The site on this phasin domain-containing protein posed a problem of mixed chemistry. Aromatic and aliphatic side chains lay between arginines and aspartates on two helices and their connecting loop, so a binder had to cover greasy surface while accommodating charges of both signs. All structures and binding effects described here were inferred by computation, and none was observed experimentally.

Target sequence: MSLTNNWDGFLEAVRDGVVVLAKNTVNDAVSQAQNDAQAFIAKTETRLKRWGDALADGVIDLDDFEFLVGGQRDLAQLHALKAIGLAKAQLERFRQGLISLIVTSASEAVGL

Starting nanobody: EVQLVESGGGLVQAGGSLRLSCVASGISLAGSLNAWYRQPPGNERDWVATIVLGLIDYADSVKGRFTVSRDNAKNTLYLQMNSLEPEDTATYYCWDNKHKIWGQGTLVTVSS

Folding the sequences together gives this model.
């Protein structure tokens, strides 16, 4: 199944995972974490769909997909989480967790 | 011995062009995900471009000015850089994701 064709399933998986990620990294700031995750996905949507579809087709493997998504880390600006005064180290843990969650959620969405 | 060796860096005036090469030894680049990254002085390493088979992606800051390509027969990755700006000043590194290896880098300096 392509990531593009299961985009809603992917978004749902990320949304659900962000609840746990926010608890573990950013003091349970779920609303801000969801806003920042959605902003990152929106900025990277065209790339994520293209790379996720390539993953589903076997053109790239999961290791390649992880590298590509990780390369987008600077687009995770986390404005909502920054606005409530979280520490830089907490923001970095959330950013890294978000990238990992996106990779896992995309892998599940394409049936890997 | 497995290595990636970049070349083609140097001093160029703004608006100029350079072509970087990355020659692989001991491994084949064919079928692998390859990337160019750059590290501006005093800053972190930034993604520039990625190529895997027919998938080519660029950072927004270089899109339309830079072109990545690969010649599998010469086992060489290229980065054509046009309309160079002082902000493009950095050490440029190539990456092979299958073998998890960086090149040693080539310095590009763009003067105004």
């Amino acid at each position: 199944m392509s990531l593009t064709n299961n985009w809603d399933g992917f978004l749902e998986a990320v949304r659900d995972g962000v609840v746990v990620l926010a608890k573990n990294t950013v003091n349970d700031a779920v609303s801000q974490a969801q806003n920042d995750a959605q902003a990152f996905i929106a900025k990277t949507e065209t790339r994520l769909k293209r790379w996720g579809d390539a993953l589903a087709d076997g053109v790239i493997d999961l290791d390649d997909f992880e590298f590509l998504v990780g390369g987008q880390r600077d687009l995770a600006q986390l404005h909502a989480l920054k606005a409530i005064g979280l520490a830089k180290a907490q923001l970095e843990r959330f950013r890294q967790g978000l990238i990992s969650l996106i990779v896992t959620s995309a892998s599940e969405a394409v049936g890997l | 011995e497995v290595q990636l060796v970049e070349s083609g860096g140097g001093l160029v005036q703004a608006g100029g062009s350079l072509r970087l090469s990355c020659v692989a030894s001991g491994i084949s680049l064919a079928g692998s995900l390859n990337a160019w990254y750059r590290q501006p002085p005093g800053n972190e390493r930034d993604w520039v471009a990625t190529i895997v088979l027919g998938l080519i992606d660029y950072a927004d800051s270089v899109k339309g000015r830079f072109t990545v390509s690969r010649d599998n027969a010469k086992n060489t990755l290229y980065l054509q850089m046009n309309s160079l700006e002082p902000e493009d000043t950095a050490t440029y590194y190539c990456w092979d994701n299958k073998h998890k290896i960086w090149g040693q880098g080539t310095l590009v300096t763009v003067s105004s």

Residues are numbered sequentially along each chain, without an antibody numbering scheme. In the starting model, the binder's Leu33, Tyr37, Trp95 and Asn97 gathered around the target's Phe67. CDR2 ran along the target's Arg50, Trp51 and loop, while CDR3 met its Asp63 and Asp64. Each round made one change to the reference, meaning the best design up to that point, which at first was the starting nanobody.

Round 1 tried A59E in CDR2. In silico, the variant's affinity was on par with the reference, and the change was not kept. Ala59 had only grazed the target's Arg47. Glutamate could in principle have paired with that arginine, but it formed no lasting contact with the target.

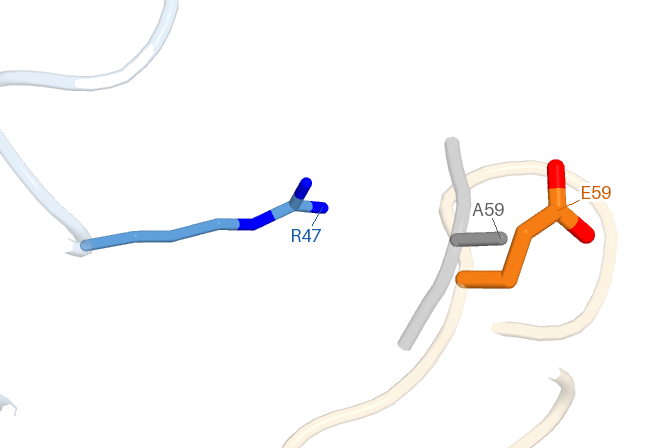
A59E near the target's Arg47, with the old side chain in gray, the new one in orange and target residues in blue, as in all the close-ups. Here and below, any dashes link polar atoms that lie close in one sampled model; a bond that most other predictions lack is treated as absent in the text.

Round 2 tried N97K in CDR3. The variant looked like a far worse binder than the reference in the prediction and was dropped. Asn97 had hydrogen-bonded to the target's Asp63 and Asp64 while resting against Phe67. With lysine, the binder could not be placed reliably. The charge seemed suitable, so the long side chain may simply not have fitted.

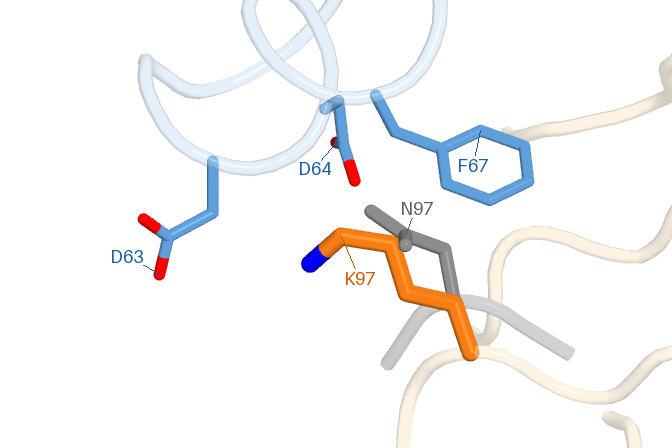
N97K with the target's Asp63, Asp64 and Phe67.

Round 3 tried L55W in CDR2. Carrying it, the binder was predicted to be weaker than the reference, so leucine stayed. Leu55 had leaned on the target's Arg50, whereas tryptophan lay against Trp51 and Ala54. The large, rigid ring found hydrophobic partners but apparently suited the space less well.

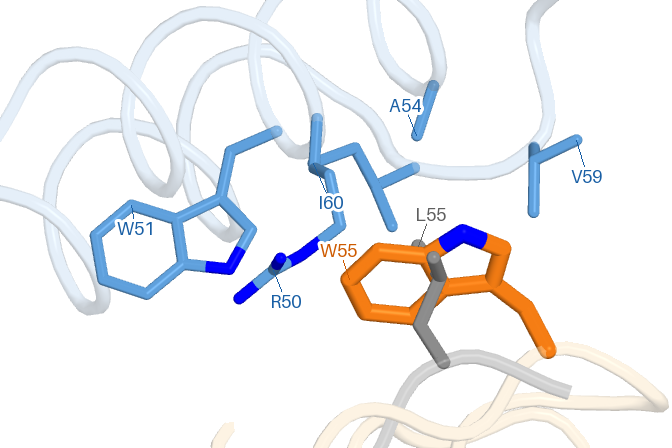
L55W with the target's Arg50, Trp51, Ala54, Val59 and Ile60.

Round 4 tried A30S in CDR1. On this prediction, binding would be no different, and the reference stood. Neither alanine nor serine engaged the target, leaving the new hydroxyl without a partner there. Elsewhere, the binder's Glu44 came near the like-charged Asp74 of the target, at no evident cost.

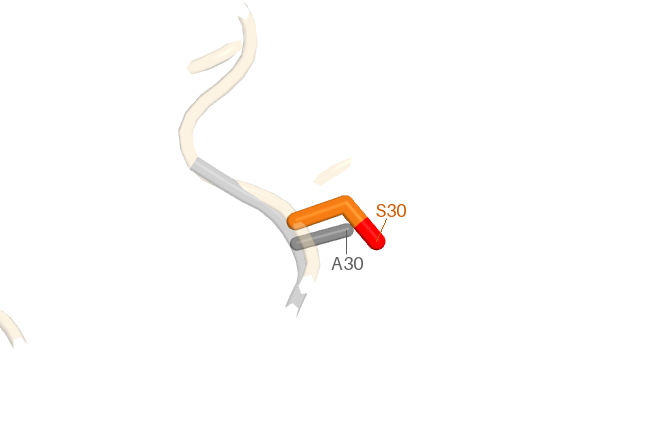
A30S, with no target residue close enough to draw.

Round 5 tried V52W in CDR2. The modelled variant bound the target far worse and was discarded. Val52 had sat against Ile60 in the target's loop, and the tryptophan version yielded no trustworthy binding arrangement. A broad, inflexible ring was probably more than this spot could hold.

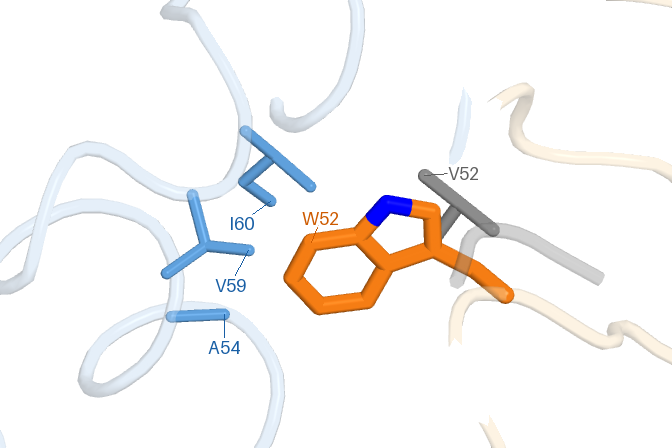
V52W with the target's Ala54, Val59 and Ile60.

Round 6 tried K100Y in CDR3. As far as predicted binding went, the change was detrimental, and lysine was retained. Lys100's salt bridge to the target's Asp63 became a hydrogen bond from tyrosine, and the binder's Asn97 lost a hydrogen bond to the same aspartate. A neutral hydroxyl seemed a poor substitute for a positive charge beside this carboxylate.

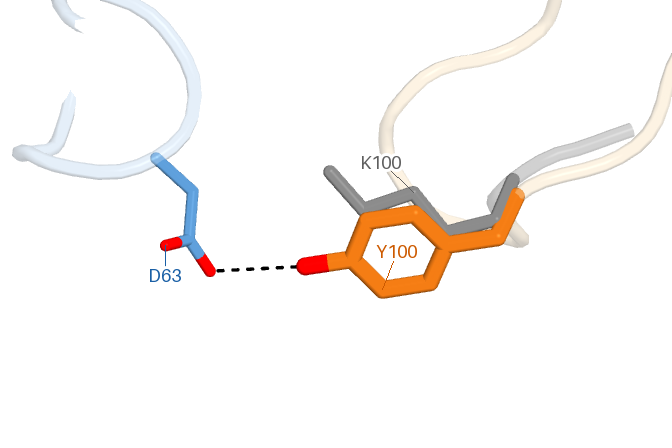
K100Y with the target's Asp63.

Round 7 tried L53G in CDR2. Computed affinity improved over the reference, and this variant took its place. Leu53 had pressed against the target's Val59, which glycine only brushed, while the binder's Leu55 gained contact with the target's Ala54. Removing the side chain, or freeing the backbone, may have let CDR2 settle more comfortably.

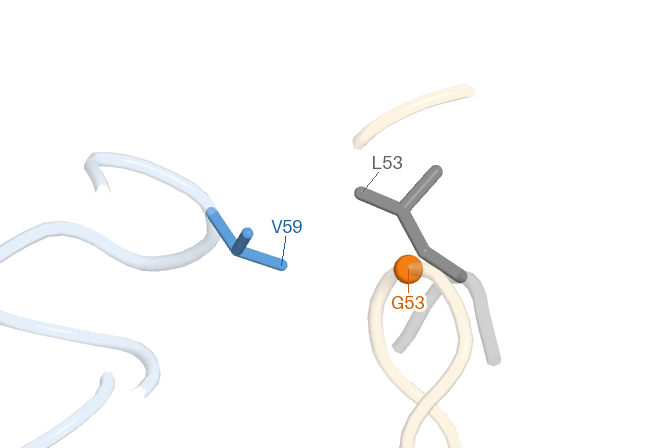
L53G with the target's Val59.

Round 8 tried N97L, now alongside Gly53. In the model, it looked like neither a better nor a worse binder than the reference, and it was not adopted. Leucine kept the contact with the target's Phe67 but gave up the hydrogen bonds to Asp63 and Asp64. The binder's Lys100 also lost its salt bridge, and its Trp47 left the target's Arg47. Hydrophobic contact may have compensated. Together with N97K, this suggested that a compact, uncharged side chain mattered more here than the hydrogen bonds.

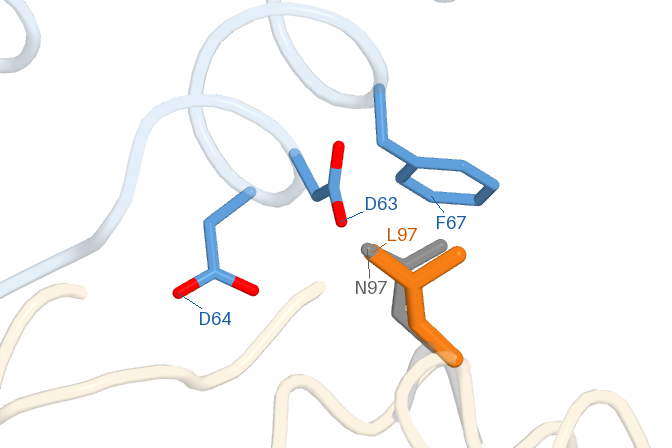
N97L with the target's Asp63, Asp64 and Phe67.

Round 9 tried D57N in CDR2. With this change, the binder was expected to be weaker than the reference, so aspartate stayed. Asp57 had formed a salt bridge with the target's Arg50 and had both hydrogen-bonded to and lain against Trp51. Asparagine preserved the Trp51 contacts but offered Arg50 only a hydrogen bond. The binder's Leu55 also slipped from the target's Ala54, and its Tyr58 lost a backbone hydrogen bond to the target's Arg47. A polar group may have been worth burying here only with a charge pairing to repay it.

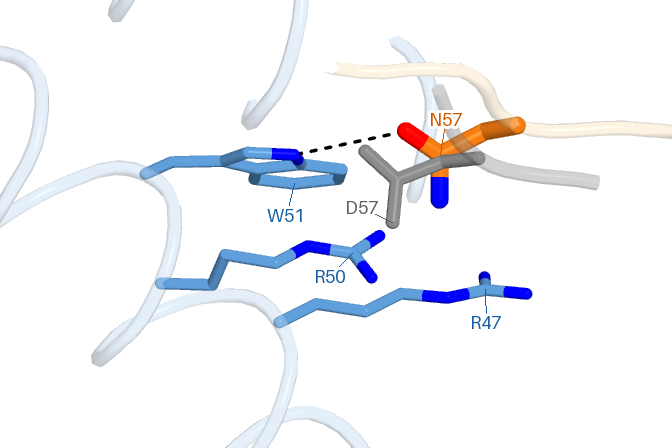
D57N with the target's Arg47, Arg50 and Trp51.

Round 10 tried T50F in CDR2. The prediction left binding about where it was, and the reference held. Thr50 had touched the target's Leu68, and phenylalanine reached Trp51 as well. However, the binder's Asp57 no longer lay against Trp51, and its Leu55 lost the target's Ala54. The ring appeared to trade one set of contacts for another.

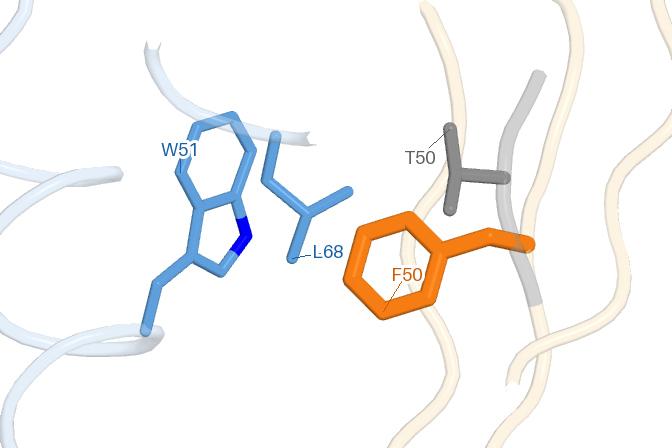
T50F with the target's Trp51 and Leu68.

Round 11 tried D57I. The variant was computed to bind about as well as the reference and was not carried forward. Isoleucine lost aspartate's salt bridge and hydrogen bond and only skimmed the target's Trp51 and Leu68. The binder's Val52 gained contact with the target's Asp64, and its Leu55 moved from Ala54 to Arg50, while its Trp47 and Thr50 lost Arg47 and Leu68, respectively. The salt bridge was thus dispensable in the model. Unlike asparagine, isoleucine had no polar group to strip of water, which might explain the difference.

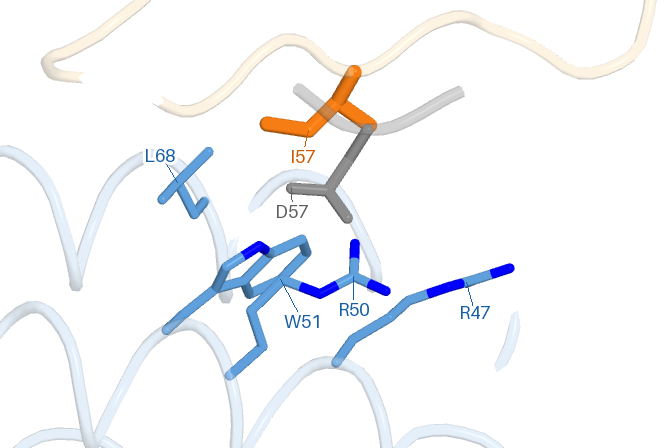
D57I with the target's Arg47, Arg50, Trp51 and Leu68.

Round 12 tried I56P in CDR2. For modelled binding, the change was harmful, and it was rejected. Ile56 had been in marginal contact with the target's Arg50. With proline, the backbone hydrogen-bonded to that arginine, and the binder's Asp57 gained a salt bridge to the target's Arg47. But Asp57 lost its hold on the target's Trp51, as did Leu55 on Ala54. Proline's constrained backbone probably pulled the neighbouring residues out of position.

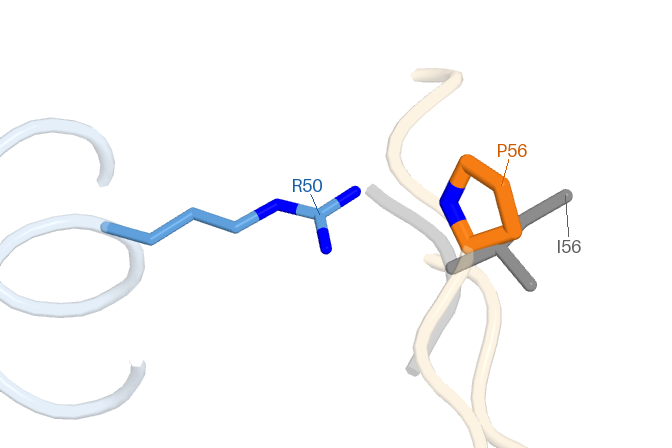
I56P with the target's Arg50.

Round 13 tried V52K. In silico, affinity rose above that of the reference, and the variant, carrying Gly53 and Lys52, replaced it. Valine's contact with the target's Ile60 gave way to a salt bridge with Asp64. The binder's Ala35 also met the target's Phe67, though its Leu55 left Ala54. Where tryptophan had presumably been too bulky, a slender, flexible chain could apparently thread through to the acid.

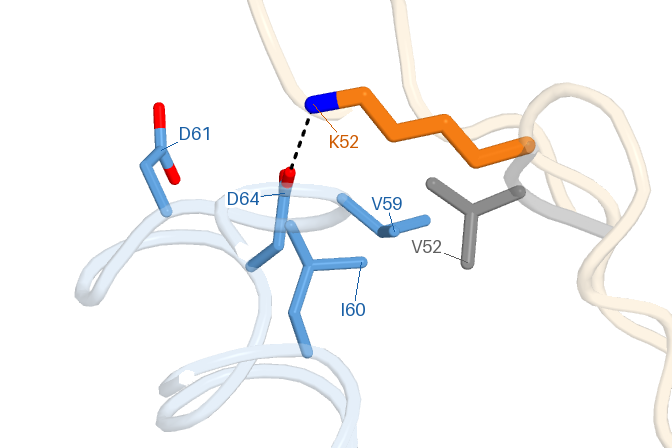
V52K with the target's Val59, Ile60, Asp61 and Asp64.

Round 14 tried A30E. By prediction, it looked no better or worse a binder than the reference, so alanine remained. Like alanine and serine, glutamate stayed clear of the target. The binder's Leu55 regained the target's Ala54 without evident benefit.

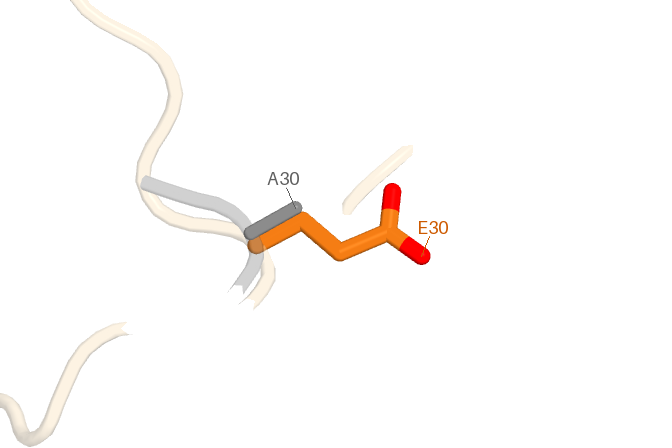
A30E, with no target residue near enough to show.

Round 15 tried G54D in CDR2. Carrying it, the binder was predicted to be stronger, and the variant became the reference, with Gly53 and Lys52 retained. Neither glycine nor aspartate made a persistent contact with the target, so the contacts did not explain the gain. An effect on the shape of CDR2 or on longer-range electrostatics was possible.

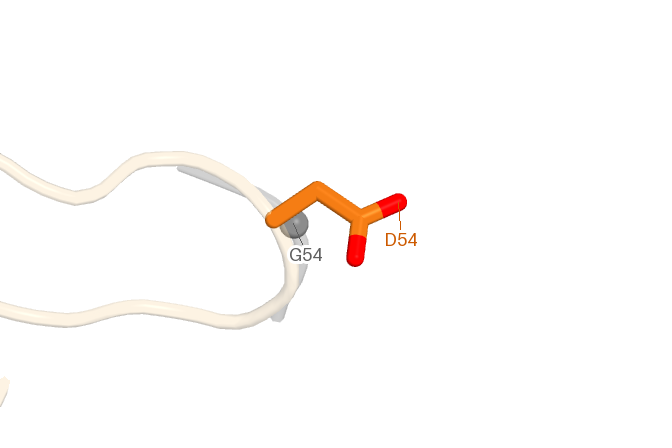
G54D, with no target residue within drawing range.

Round 16 tried L33I in CDR1. On this prediction, binding would be far weaker, and leucine was kept. Both isomers lay against the target's Asp64, Phe67 and Leu68, and the only contact lost was between the binder's Trp47 and the target's Gln72. That hardly accounted for so large a drop. Isoleucine branches closer to the backbone, which may have spoiled a snug fit.

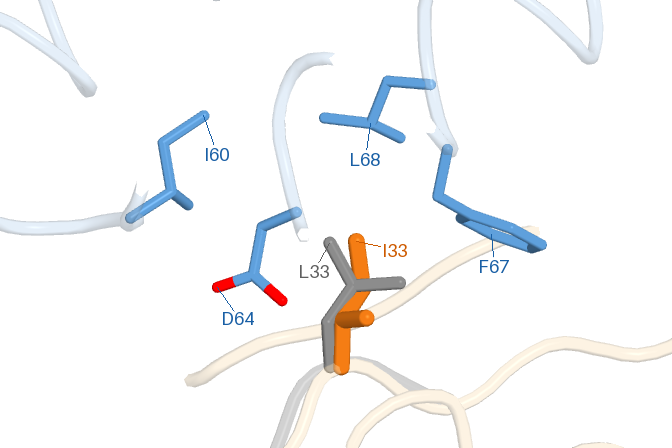
L33I with the target's Ile60, Asp64, Phe67 and Leu68.

Round 17 tried K100N. The modelled variant bound worse than the reference and was set aside. The short, neutral asparagine made no stable contact where lysine had paired with the target's Asp63. As with tyrosine, the binder's Asn97 also lost a hydrogen bond to that aspartate, suggesting that lysine helped organize this polar cluster.

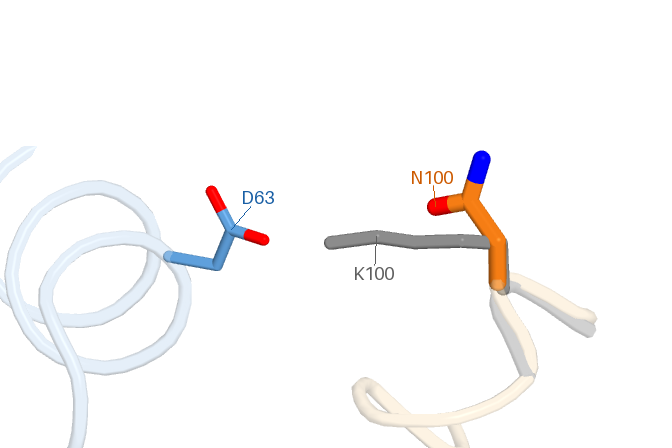
K100N with the target's Asp63.

The best design overall combined L53G, V52K and G54D, all in CDR2. It was predicted to bind far better than the starting nanobody, with a confidently modelled interface in which its Lys52 also hydrogen-bonded to the backbone of the target's Val59.

Final nanobody: EVQLVESGGGLVQAGGSLRLSCVASGISLAGSLNAWYRQPPGNERDWVATIKGDLIDYADSVKGRFTVSRDNAKNTLYLQMNSLEPEDTATYYCWDNKHKIWGQGTLVTVSS

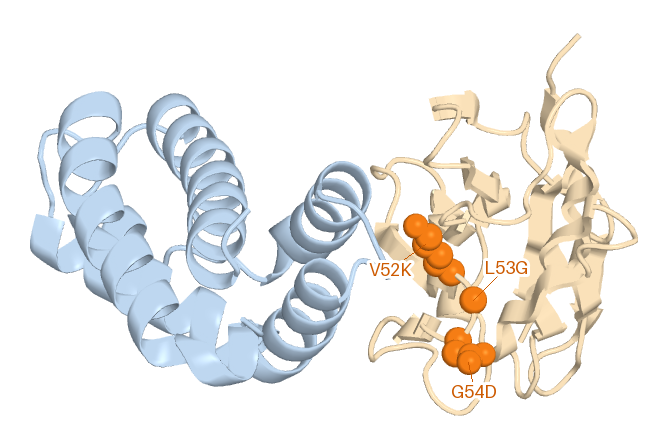
The whole final complex, with the target in pale blue, the binder in pale orange and the side chains that differ from the start as orange spheres.

Overall, the predictions favored a closely fitted hydrophobic centre with complementary charges around it. The target's Phe67 and Leu68 were covered by the binder's Leu33, Ala35, Tyr37, Thr50, Trp95 and Asn97. Position 33 called for leucine over its isomer, and position 97 for a compact, neutral residue, either asparagine or leucine. On the acidic side, lysines at binder positions 52 and 100 were favored for the target's Asp64 and Asp63, respectively. On the basic side, the binder's Asp57 and Asp60 paired with the target's Arg50 and Arg47, although Asp60 was never varied and isoleucine did as well at 57. CDR2 fared best with glycine at 53 and, for unclear reasons, aspartate at 54. The changes tried at binder positions 30, 50 and 59 made little difference.

The predictions argued against tryptophan at binder positions 52 or 55, proline at 56, asparagine at 57, isoleucine at 33, lysine at 97, and tyrosine or asparagine in place of Lys100.